The target is a cupin domain-containing protein from Campylobacterales.

Target sequence: MKSFKGDSKIFSGEVKVTMLFGENENRNVGGGLVEFSPKARSAWHTHPNGQTLIVVEGEIYTGTEDGITQIAKKGDVIECPADVKHWHGAGERQKGAHIALTGSKDGKNVIWLEKLSDEEYKSAIKNAK

Starting minibinder: MRIIRLPPESEVKVRDSGSAGRIVIKREDNVIKVSLYSVKPDGRLALELVIRLRDDGSSIEIR

This is the structural model for those sequences.
């Protein structure tokens, strides 16, 4: 398994990505392990063919464009519907990690959008439920 | 975004919105087990891959 630091163009803070498996002729889903240091998070993004996250350590915060931010804990599953703009990451004081099972459509599994500012992130964490 | 709470010793079946079929996530014996199935032309589910993670994060195994 190969690991690398998350690209600073699409992740804020320290993120480690481990490639678990790729797509093949029998399945149109790839898998990764994403580990967020405290305060680390993804940019806003969508998945053309959806994504399933399984939280495996700590807590994962996830927010949607309507301003709602939710907290998932170890063992929780996050269903990310196709084409819904969202982000995910760790909280301010604890690391978090999840498996990401990501489908693809027409050769694309993700569309990256803008990063969250520190102010936007802090507000989302404060209001998370 | 839907969060599904998965207590110890339970499982959930999630339908992938893509072509991959079904994902089953199970917590058992301090392990989180993720099984991926494909849907064959006859409608049968075929197990394609299993991920096992220890609940404390100490190991990941893929089959």
């Amino acid at each position: 398994m190969k690991s690398f630091k998350g690209d600073s163009k699409i992740f804020s803070g320290e993120v480690k990505v481990t490639m678990l498996f790729g797509e093949n002729e029998n399945r149109n889903v790839g898998g990764g392990l994403v580990e967020f240091s405290p305060k680390a998070r993804s940019a806003w993004h969508t998945h053309p063919n959806g994504q399933t996250l399984i939280v495996v350590e700590g807590e994962i915060y996830t927010g949607t464009e309507d301003g709602i931010t939710q907290i998932a804990k170890k063992g929780d599953v996050i269903e990310c519907p196709a084409d819904v703009k969202h982000w995910h990451g760790a909280g301010e004081r604890q690391k978090g990690a999840h498996i990401a099972l990501t489908g693809s459509k027409d050769g694309k599994n993700v569309i990256w959008l803008e990063k969250l500012s520190d102010e936007e992130y802090k507000s989302a964490i404060k209001n998370a439920k | 975004m839907r969060i599904i709470r998965l207590p110890p010793e339970s499982e959930v079946k999630v339908r992938d919105s893509g072509s991959a079929g079904r994902i089953v996530i199970k917590r058992e014996d301090n392990v989180i087990k993720v099984s991926l199935y494909s849907v064959k032309p006859d409608g049968r589910l075929a197990l394609e891959l299993v991920i096992r993670l220890r609940d404390d994060g100490s190991s990941i195994e893929i089959r």

All structures and binding outcomes here were computed, and none was checked by experiment.

The first variant was I3V+S17M. Binder Ile3, in strand 1, lay against target Gln70, Ala72 and Asp76, while loop residue Ser17 hydrogen-bonded to the target's Asn49 backbone. With both edits in, predicted affinity was much lower. Val3 no longer reached Asp76, and Met17 traded the hydrogen bond for contact with target Val29 and Gly50. Either loss could have mattered, and the starting design remained the parent.

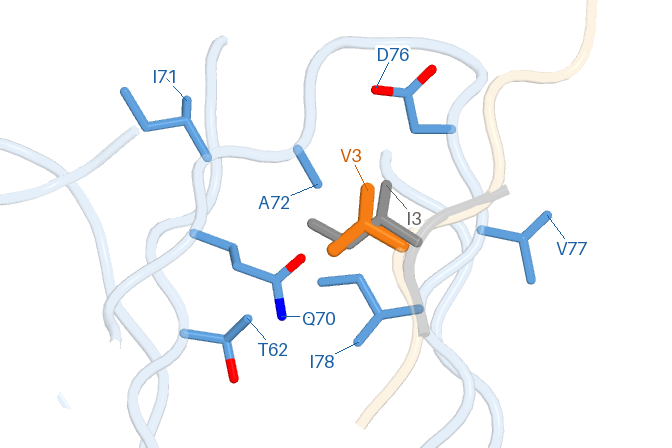
I3V near target Gln70, Ala72 and Asp76, with the old side chain gray, the new one orange and target residues blue. Throughout, dashed lines are the polar contacts of just the one model drawn; the description keeps to bonds found in a majority of the models.

S17A+I23V+E48K changed the same serine, plus Ile23, which rested on target Leu101, and Glu48, which grazed target Asn26 and Arg27. The computed binding call was a large loss. Ala17 bonded to Asn49 through its backbone, Val23 still met Leu101, and Lys48 skimmed target Arg27. Binder Met1 lost its backbone hydrogen bond to target Gln70, but these small changes hardly explain the drop.

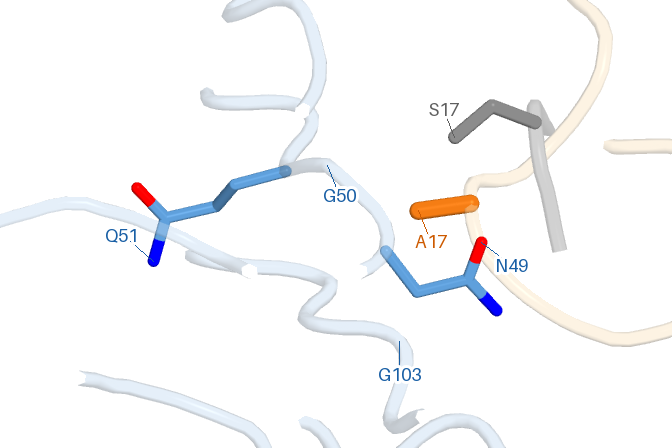
S17A beside target Asn49, Gly50, Gln51 and Gly103.

Next came R5Y+V14R+G18N. Binder Arg5 had a salt bridge to target Asp76 and a hydrogen bond to the Ile71 backbone, Val14 touched target Glu79, and the Gly18 backbone bonded to target Asn49. The model rated this a major setback. It could not place the binder reliably, so there were no new contacts to read. Removing the arginine's charge is one plausible cause.

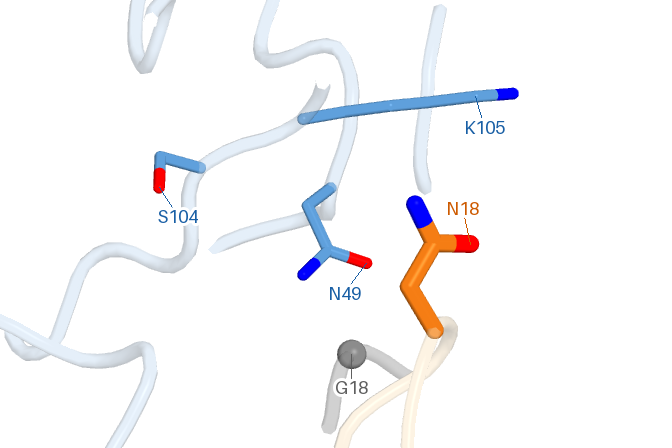
G18N with target Asn49, Ser104 and Lys105.

I4Y+L6N+S17D+L36I involved Ser17 again, along with Ile4, which paired backbones with target Val77 and leaned on Glu79. Leu6 brushed target Gly75 and Asp76, and Leu36 sat on target Phe21 and Val29. Following these edits, predicted binding was sharply reduced. No trustworthy complex emerged, and the blame cannot be assigned to one edit.

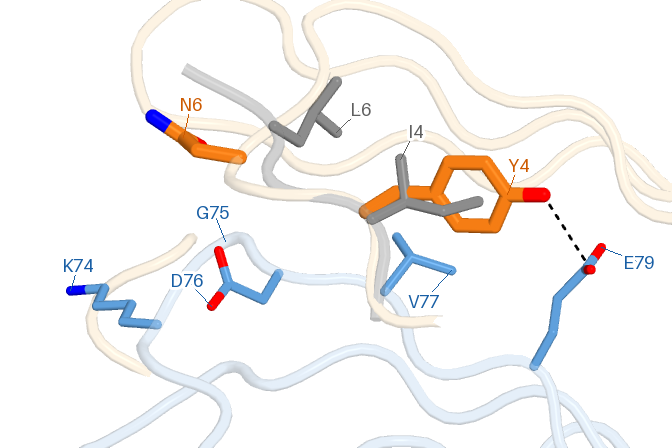
I4Y+L6N alongside target Gly75, Asp76, Val77 and Glu79.

R2N+I4K+R27Y+E48T replaced Ile4 and Glu48 together with two binder arginines. Arg2 held target Glu79 by backbone pairing and a salt bridge, and binder Arg27 touched target Gly75. Once these were in the sequence, modelled affinity fell a long way. Asn2 and Lys4 kept the strand pairing but lost the side-chain contacts with Glu79. Tyr27 found no steady partner, though Thr48 engaged target Asn26 and Arg27. Backbone pairing alone was apparently insufficient.

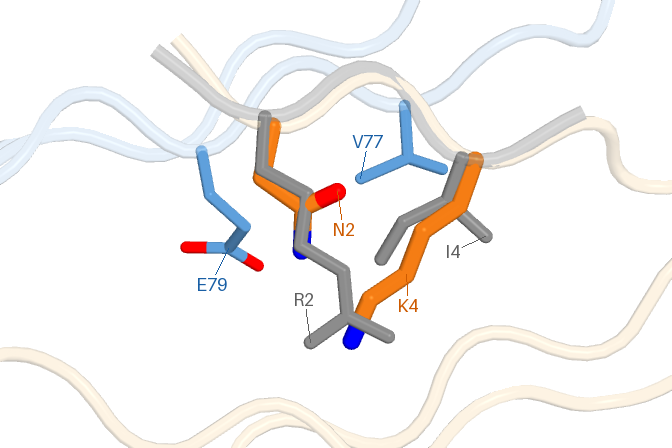
R2N+I4K opposite target Val77 and Glu79.

M1I+R2N+S19Y+I23S revisited Arg2 and Ile23. It also changed binder Met1, nestled among target Thr62, Thr64, Cys80 and His86, and Ser19, just within reach of target Asn28. The prediction was a heavy loss. Ile1 missed Thr62, Asn2 offered Glu79 a hydrogen bond in place of the salt bridge, Tyr19 made only glancing contacts, and Ser23 scarcely reached target Leu101. Thinner packing and the missing charge probably added up.

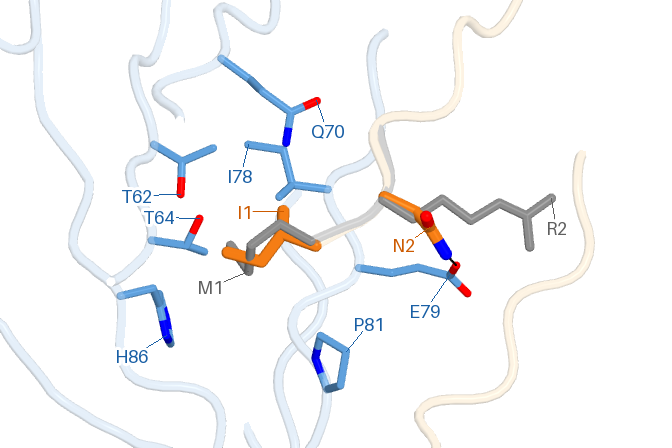
M1I+R2N among target Thr62, Thr64, Glu79 and His86.

G57M altered a binder loop glycine that had no steady contact with the target. This was predicted to be an improvement, and it became the parent. Met57 spread across target Leu33, Glu35, Val56 and Glu57, and binder Ile23, Val34 and Leu49 picked up packing too. A long, flexible, nonpolar side chain likely covered surface that glycine had left bare, including the carbon stems of the glutamates.

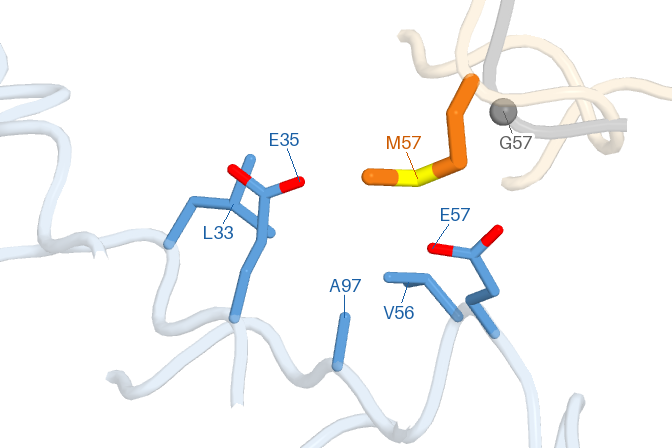
G57M with target Leu33, Glu35, Val56 and Glu57.

I4K+L6F+L36F changed Ile4, paired with target Val77 and touching Glu79, Leu6, at the fringe of target Gly75 and Asp76, and Leu36, on target Phe21. Afterwards, computed binding was greatly reduced. The binder had no dependable placement, so contacts offer no explanation. I4K had now appeared in two losing variants, though never alone.

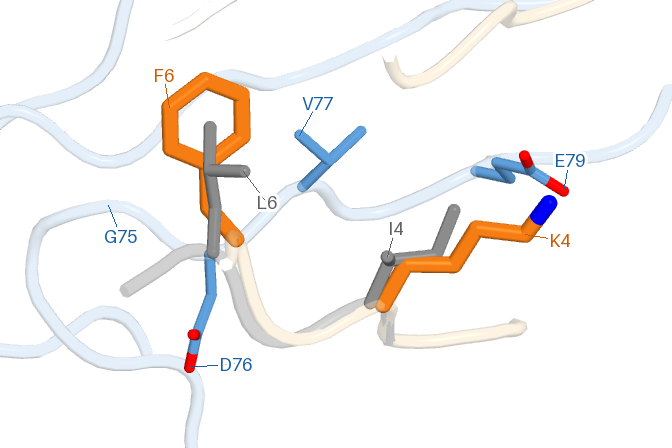
I4K+L6F near target Gly75, Asp76, Val77 and Glu79.

In D16I+E48R+I60E, the outgoing Asp16 grazed target Val29, Glu48 grazed target Asn26 and Arg27, and Ile60 lay on the target's Met1 and Leu20. With these edits in place, expected affinity was lower. The binder shifted, with Ile16 settling on Val29 and Arg48 on Asn26, while Glu60 only skimmed target Glu35. Putting a charge on a hydrophobic patch may have outweighed the gains.

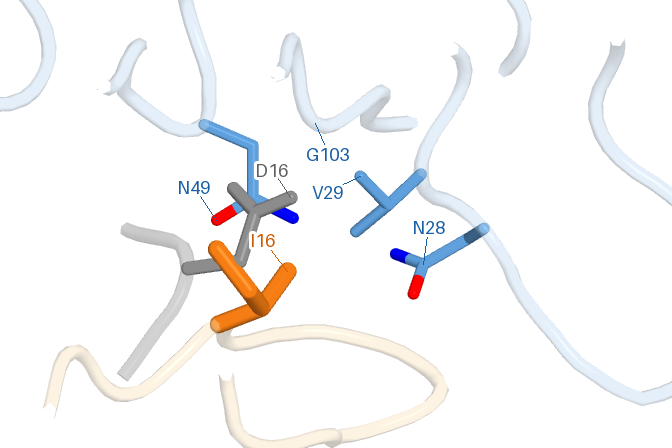
D16I near target Asn28 and Val29, with the old binder overlaid on the new pose.

E48Y+I62V changed that loosely engaged Glu48 and the strand 6 residue Ile62, which touched target Leu20. The computed call was a gain, and both edits were carried forward. Tyr48 lay against target Arg27, while Val62 kept Leu20. Aromatic rings stack well with arginine, making the tyrosine a plausible contributor, although it was not tested alone.

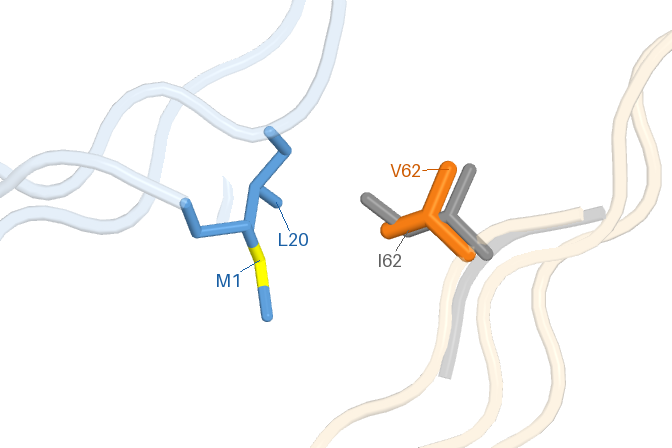
I62V next to target Met1 and Leu20.

Then came L6N+S17P+I25V+K33E. In the parent, Leu6 touched target Gly75, Ser17 met target Gly50 and Gln51 and bonded to the Gly103 backbone, Ile25 covered target Ile54 and Val77, and Lys33 had no steady partner. The set was modelled as an improvement and became the parent. Asn6 hydrogen-bonded to the Gly75 backbone and, through its own backbone, to target Asp76. Val25 kept its packing, while Pro17 and Glu33 made no lasting contact. The new bonds may have secured the end of strand 1.

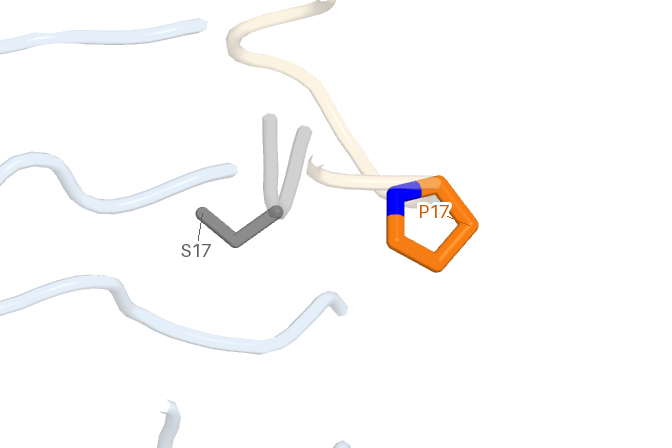
S17P with the old binder overlaid on the new pose and no target residue near enough to draw.

S19G+V39R+Y48Q replaced Ser19, by now hydrogen-bonded to target Asn28 and Asn49, Val39, which had no stable contact, and Tyr48, on target Arg27. Following these edits, predicted binding was enhanced, and all three were kept. Gln48 lay against both target Asn26 and Arg27, and binder Leu36 and Leu49 gained packing nearby. Neither Gly19 nor Arg39 held the target, so a snugger fit around target Arg27 is a possible, unproven reason.

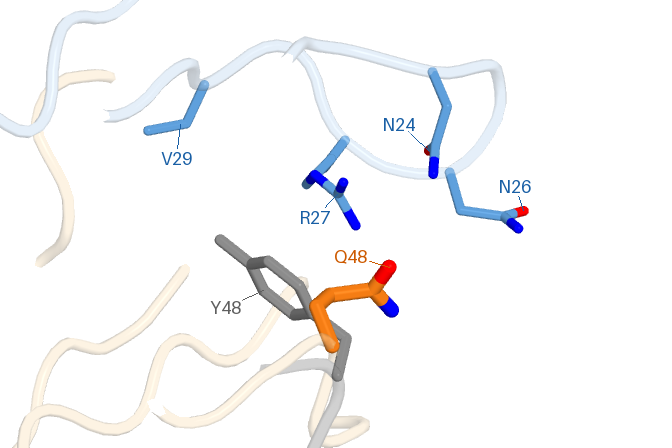
Y48Q with target Asn24, Asn26, Arg27 and Val29.

N6S+L36Y+D55W changed Asn6, bonded to target Gly75 and Asp76, Leu36, on target Phe21 and Val29, and Asp55, whose backbone bonded to target Lys74. Once they were in, computed affinity was lower. Ser6 preserved the asparagine's contacts. Tyr36 left Phe21 for target Arg27, and Trp55 exchanged the hydrogen bond for packing against target Val56 and Lys74, so the two bulky aromatics are the likelier culprits.

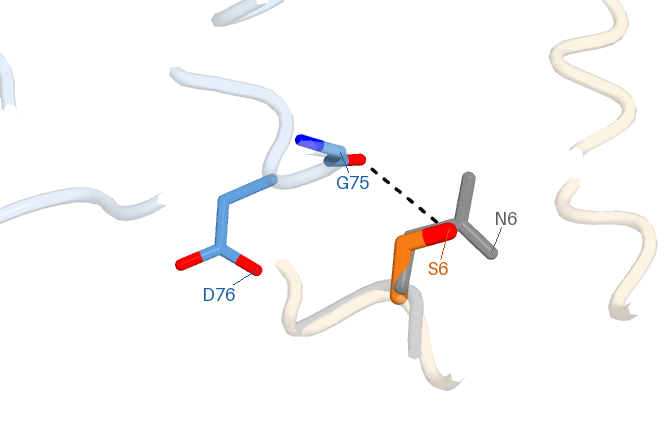
N6S beside target Gly75 and Asp76.

R5E+V25I reversed the charge of Arg5, the partner of target Asp76 and Ile71, and enlarged Val25, on target Ile54 and Val77. The predicted result was a large loss. Ile25 kept the same neighbours, but Glu5 hardly reached Asp76, and binder Asn6 lost its bond to target Gly75. Replacing a salt bridge with two repelling carboxylates is the most natural explanation.

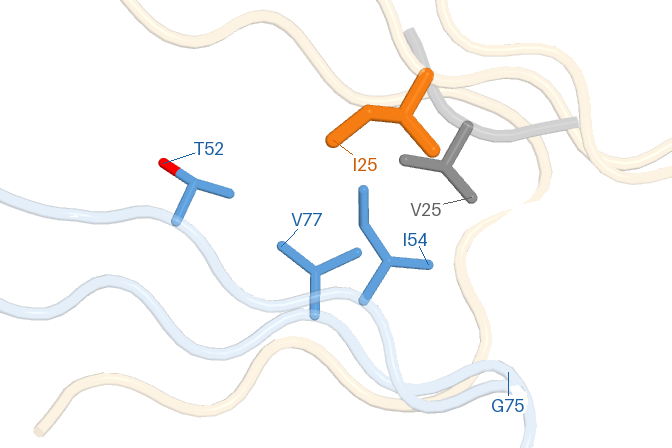
V25I among target Thr52, Ile54, Gly75 and Val77.

R2F+P17T+S38L replaced Arg2, salt-bridged to target Glu79, Pro17, which in this parent touched target Gly50 and Gln51, and Ser38, bonded to the target's Asn26 backbone. It was a severe setback in the model. Phe2 kept the backbone pairing and met target Pro81, Thr17 disengaged, and Leu38 rested on target Arg27. The new packing probably could not repay the lost polar bonds, which included binder Asn6's to target Gly75.

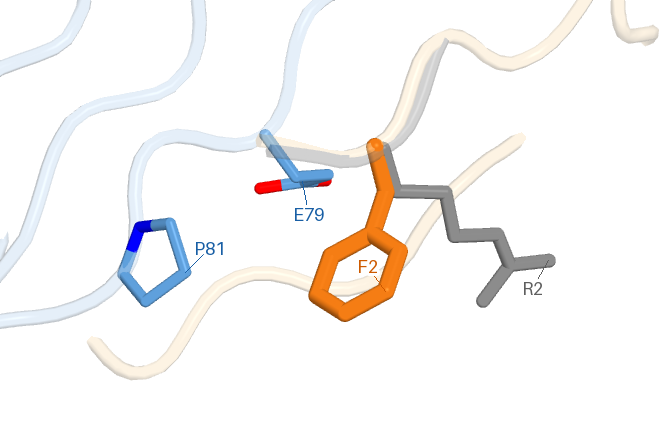
R2F with target Glu79 and Pro81.

In R27K+I32L+I60K, binder Arg27 had bonded to the target's Lys74 backbone and touched Gly75, Ile32 had met target Val56, and Ile60 had covered target Met1 and Leu20. After these edits, modelled binding was much weaker. Lys27 lost steady contact, Leu32 only brushed the surface, and Lys60 swapped Leu20 for target Leu33. Binder Asn6 also let go of Gly75. Lysine may lack the reach and hydrogen-bonding geometry of arginine at position 27, though the other edits cloud that reading.

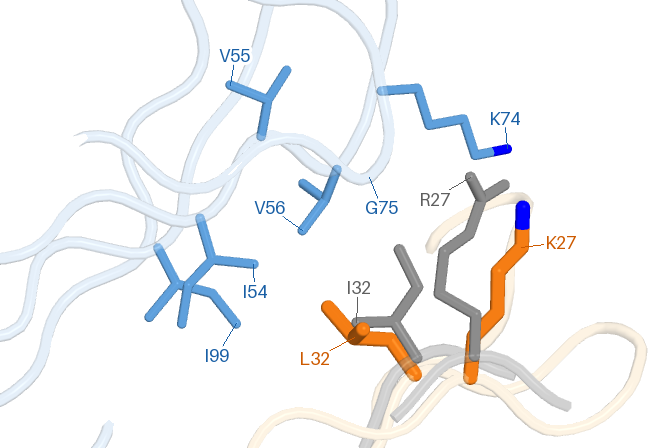
R27K+I32L near target Ile54, Val56, Lys74 and Gly75.

Q48E+M57G restored two starting residues, removing Gln48 from target Asn26 and Arg27 and Met57 from the patch around target Leu33 and Val56. With both reverted, predicted affinity was far lower. Glu48 made only faint contact and Gly57 nothing steady. This fits the earlier gain from G57M alone, although position 48 may have shared in the loss.

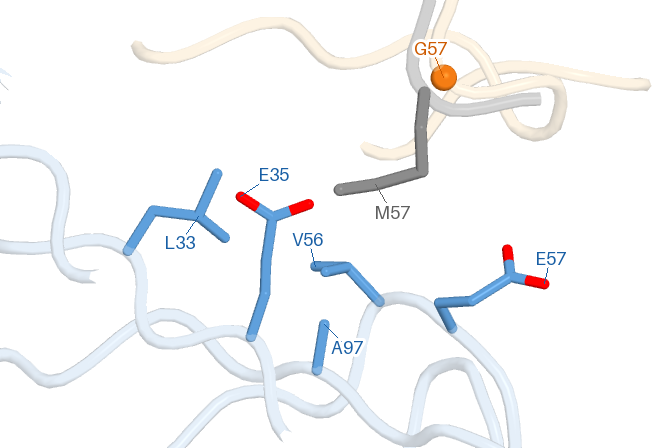
M57G with target Leu33, Glu35, Val56 and Glu57.

N6K changed only the binder asparagine that bonded to target Gly75 and Asp76. The computed call was a large loss. Lys6 retained the backbone bond to Asp76 but lost both the hydrogen bond and the packing at Gly75. That suggests this spot suits a short polar side chain able to bond to the target's backbone, as asparagine and serine both did.

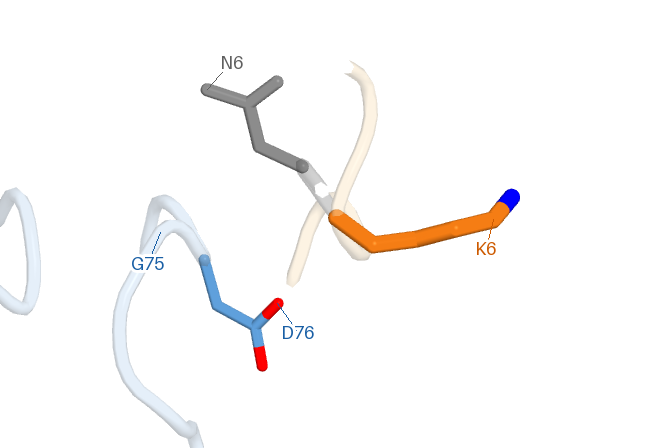
N6K beside target Gly75 and Asp76.

M1H+R5H+N6D+P17H changed binder Met1, in the pocket by target Thr62 and His86, Arg5 and Asn6, on target Ile71, Gly75 and Asp76, and Pro17, on target Gly50 and Gln51. It was predicted to be a major setback. His1 stayed in the pocket and added a hydrogen bond to Thr62, but His5 managed only a hydrogen bond and packing with Asp76. Asp6 lost the Gly75 bond, and His17 merely grazed target Asn28. Weaker polar anchoring at positions 5 and 6 may have dominated.

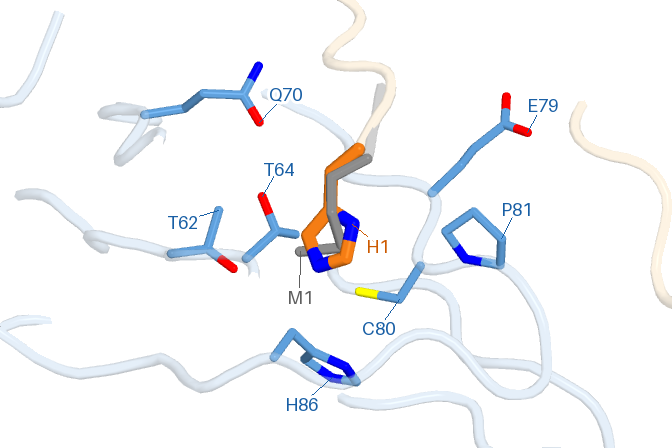
M1H among target Thr62, Thr64, Cys80 and His86.

The best design overall carried L6N+S17P+S19G+I25V+K33E+V39R+E48Q+G57M+I62V. It had a confidently modelled interface and was predicted to bind far better than the start.

Final sequence: MRIIRNPPESEVKVRDPGGAGRIVVKREDNVIEVSLYSRKPDGRLALQLVIRLRDDMSSIEVR

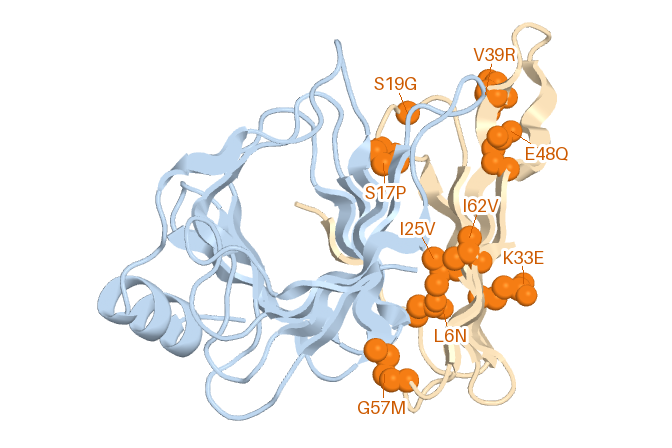
The whole final complex, with the target pale blue, the binder pale orange and side chains that differ from the start as orange spheres.

For this target, the predictions favor a binder whose first strand pairs with target Val77 and Glu79, supported by the side chains around it. That means Met1 in the target's Thr62/His86 pocket, isoleucines at 3 and 4, arginines at 2 and 5 facing target Glu79 and Asp76, and Asn6 and binder Arg27 bonding to the target backbone at Gly75 and Lys74.

They also favor a nonpolar binder face, with positions 23, 25, 32, 34, 36, 49, 51, 53, 60 and 62 covering target residues such as Leu20, Phe21, Ile54, Val56, Val77 and Leu101. Met57 extends that cover toward target Leu33, and a neutral Gln48 suits target Asn26 and Arg27. Only Met57 and Asn6 are backed by single edits, so the rest is inferred from contacts and combinations.

The predictions argue against removing the interface arginines, putting lysine at 6, leaving glycine at 57, charging positions 4 or 60, or swapping Leu36 for an aromatic.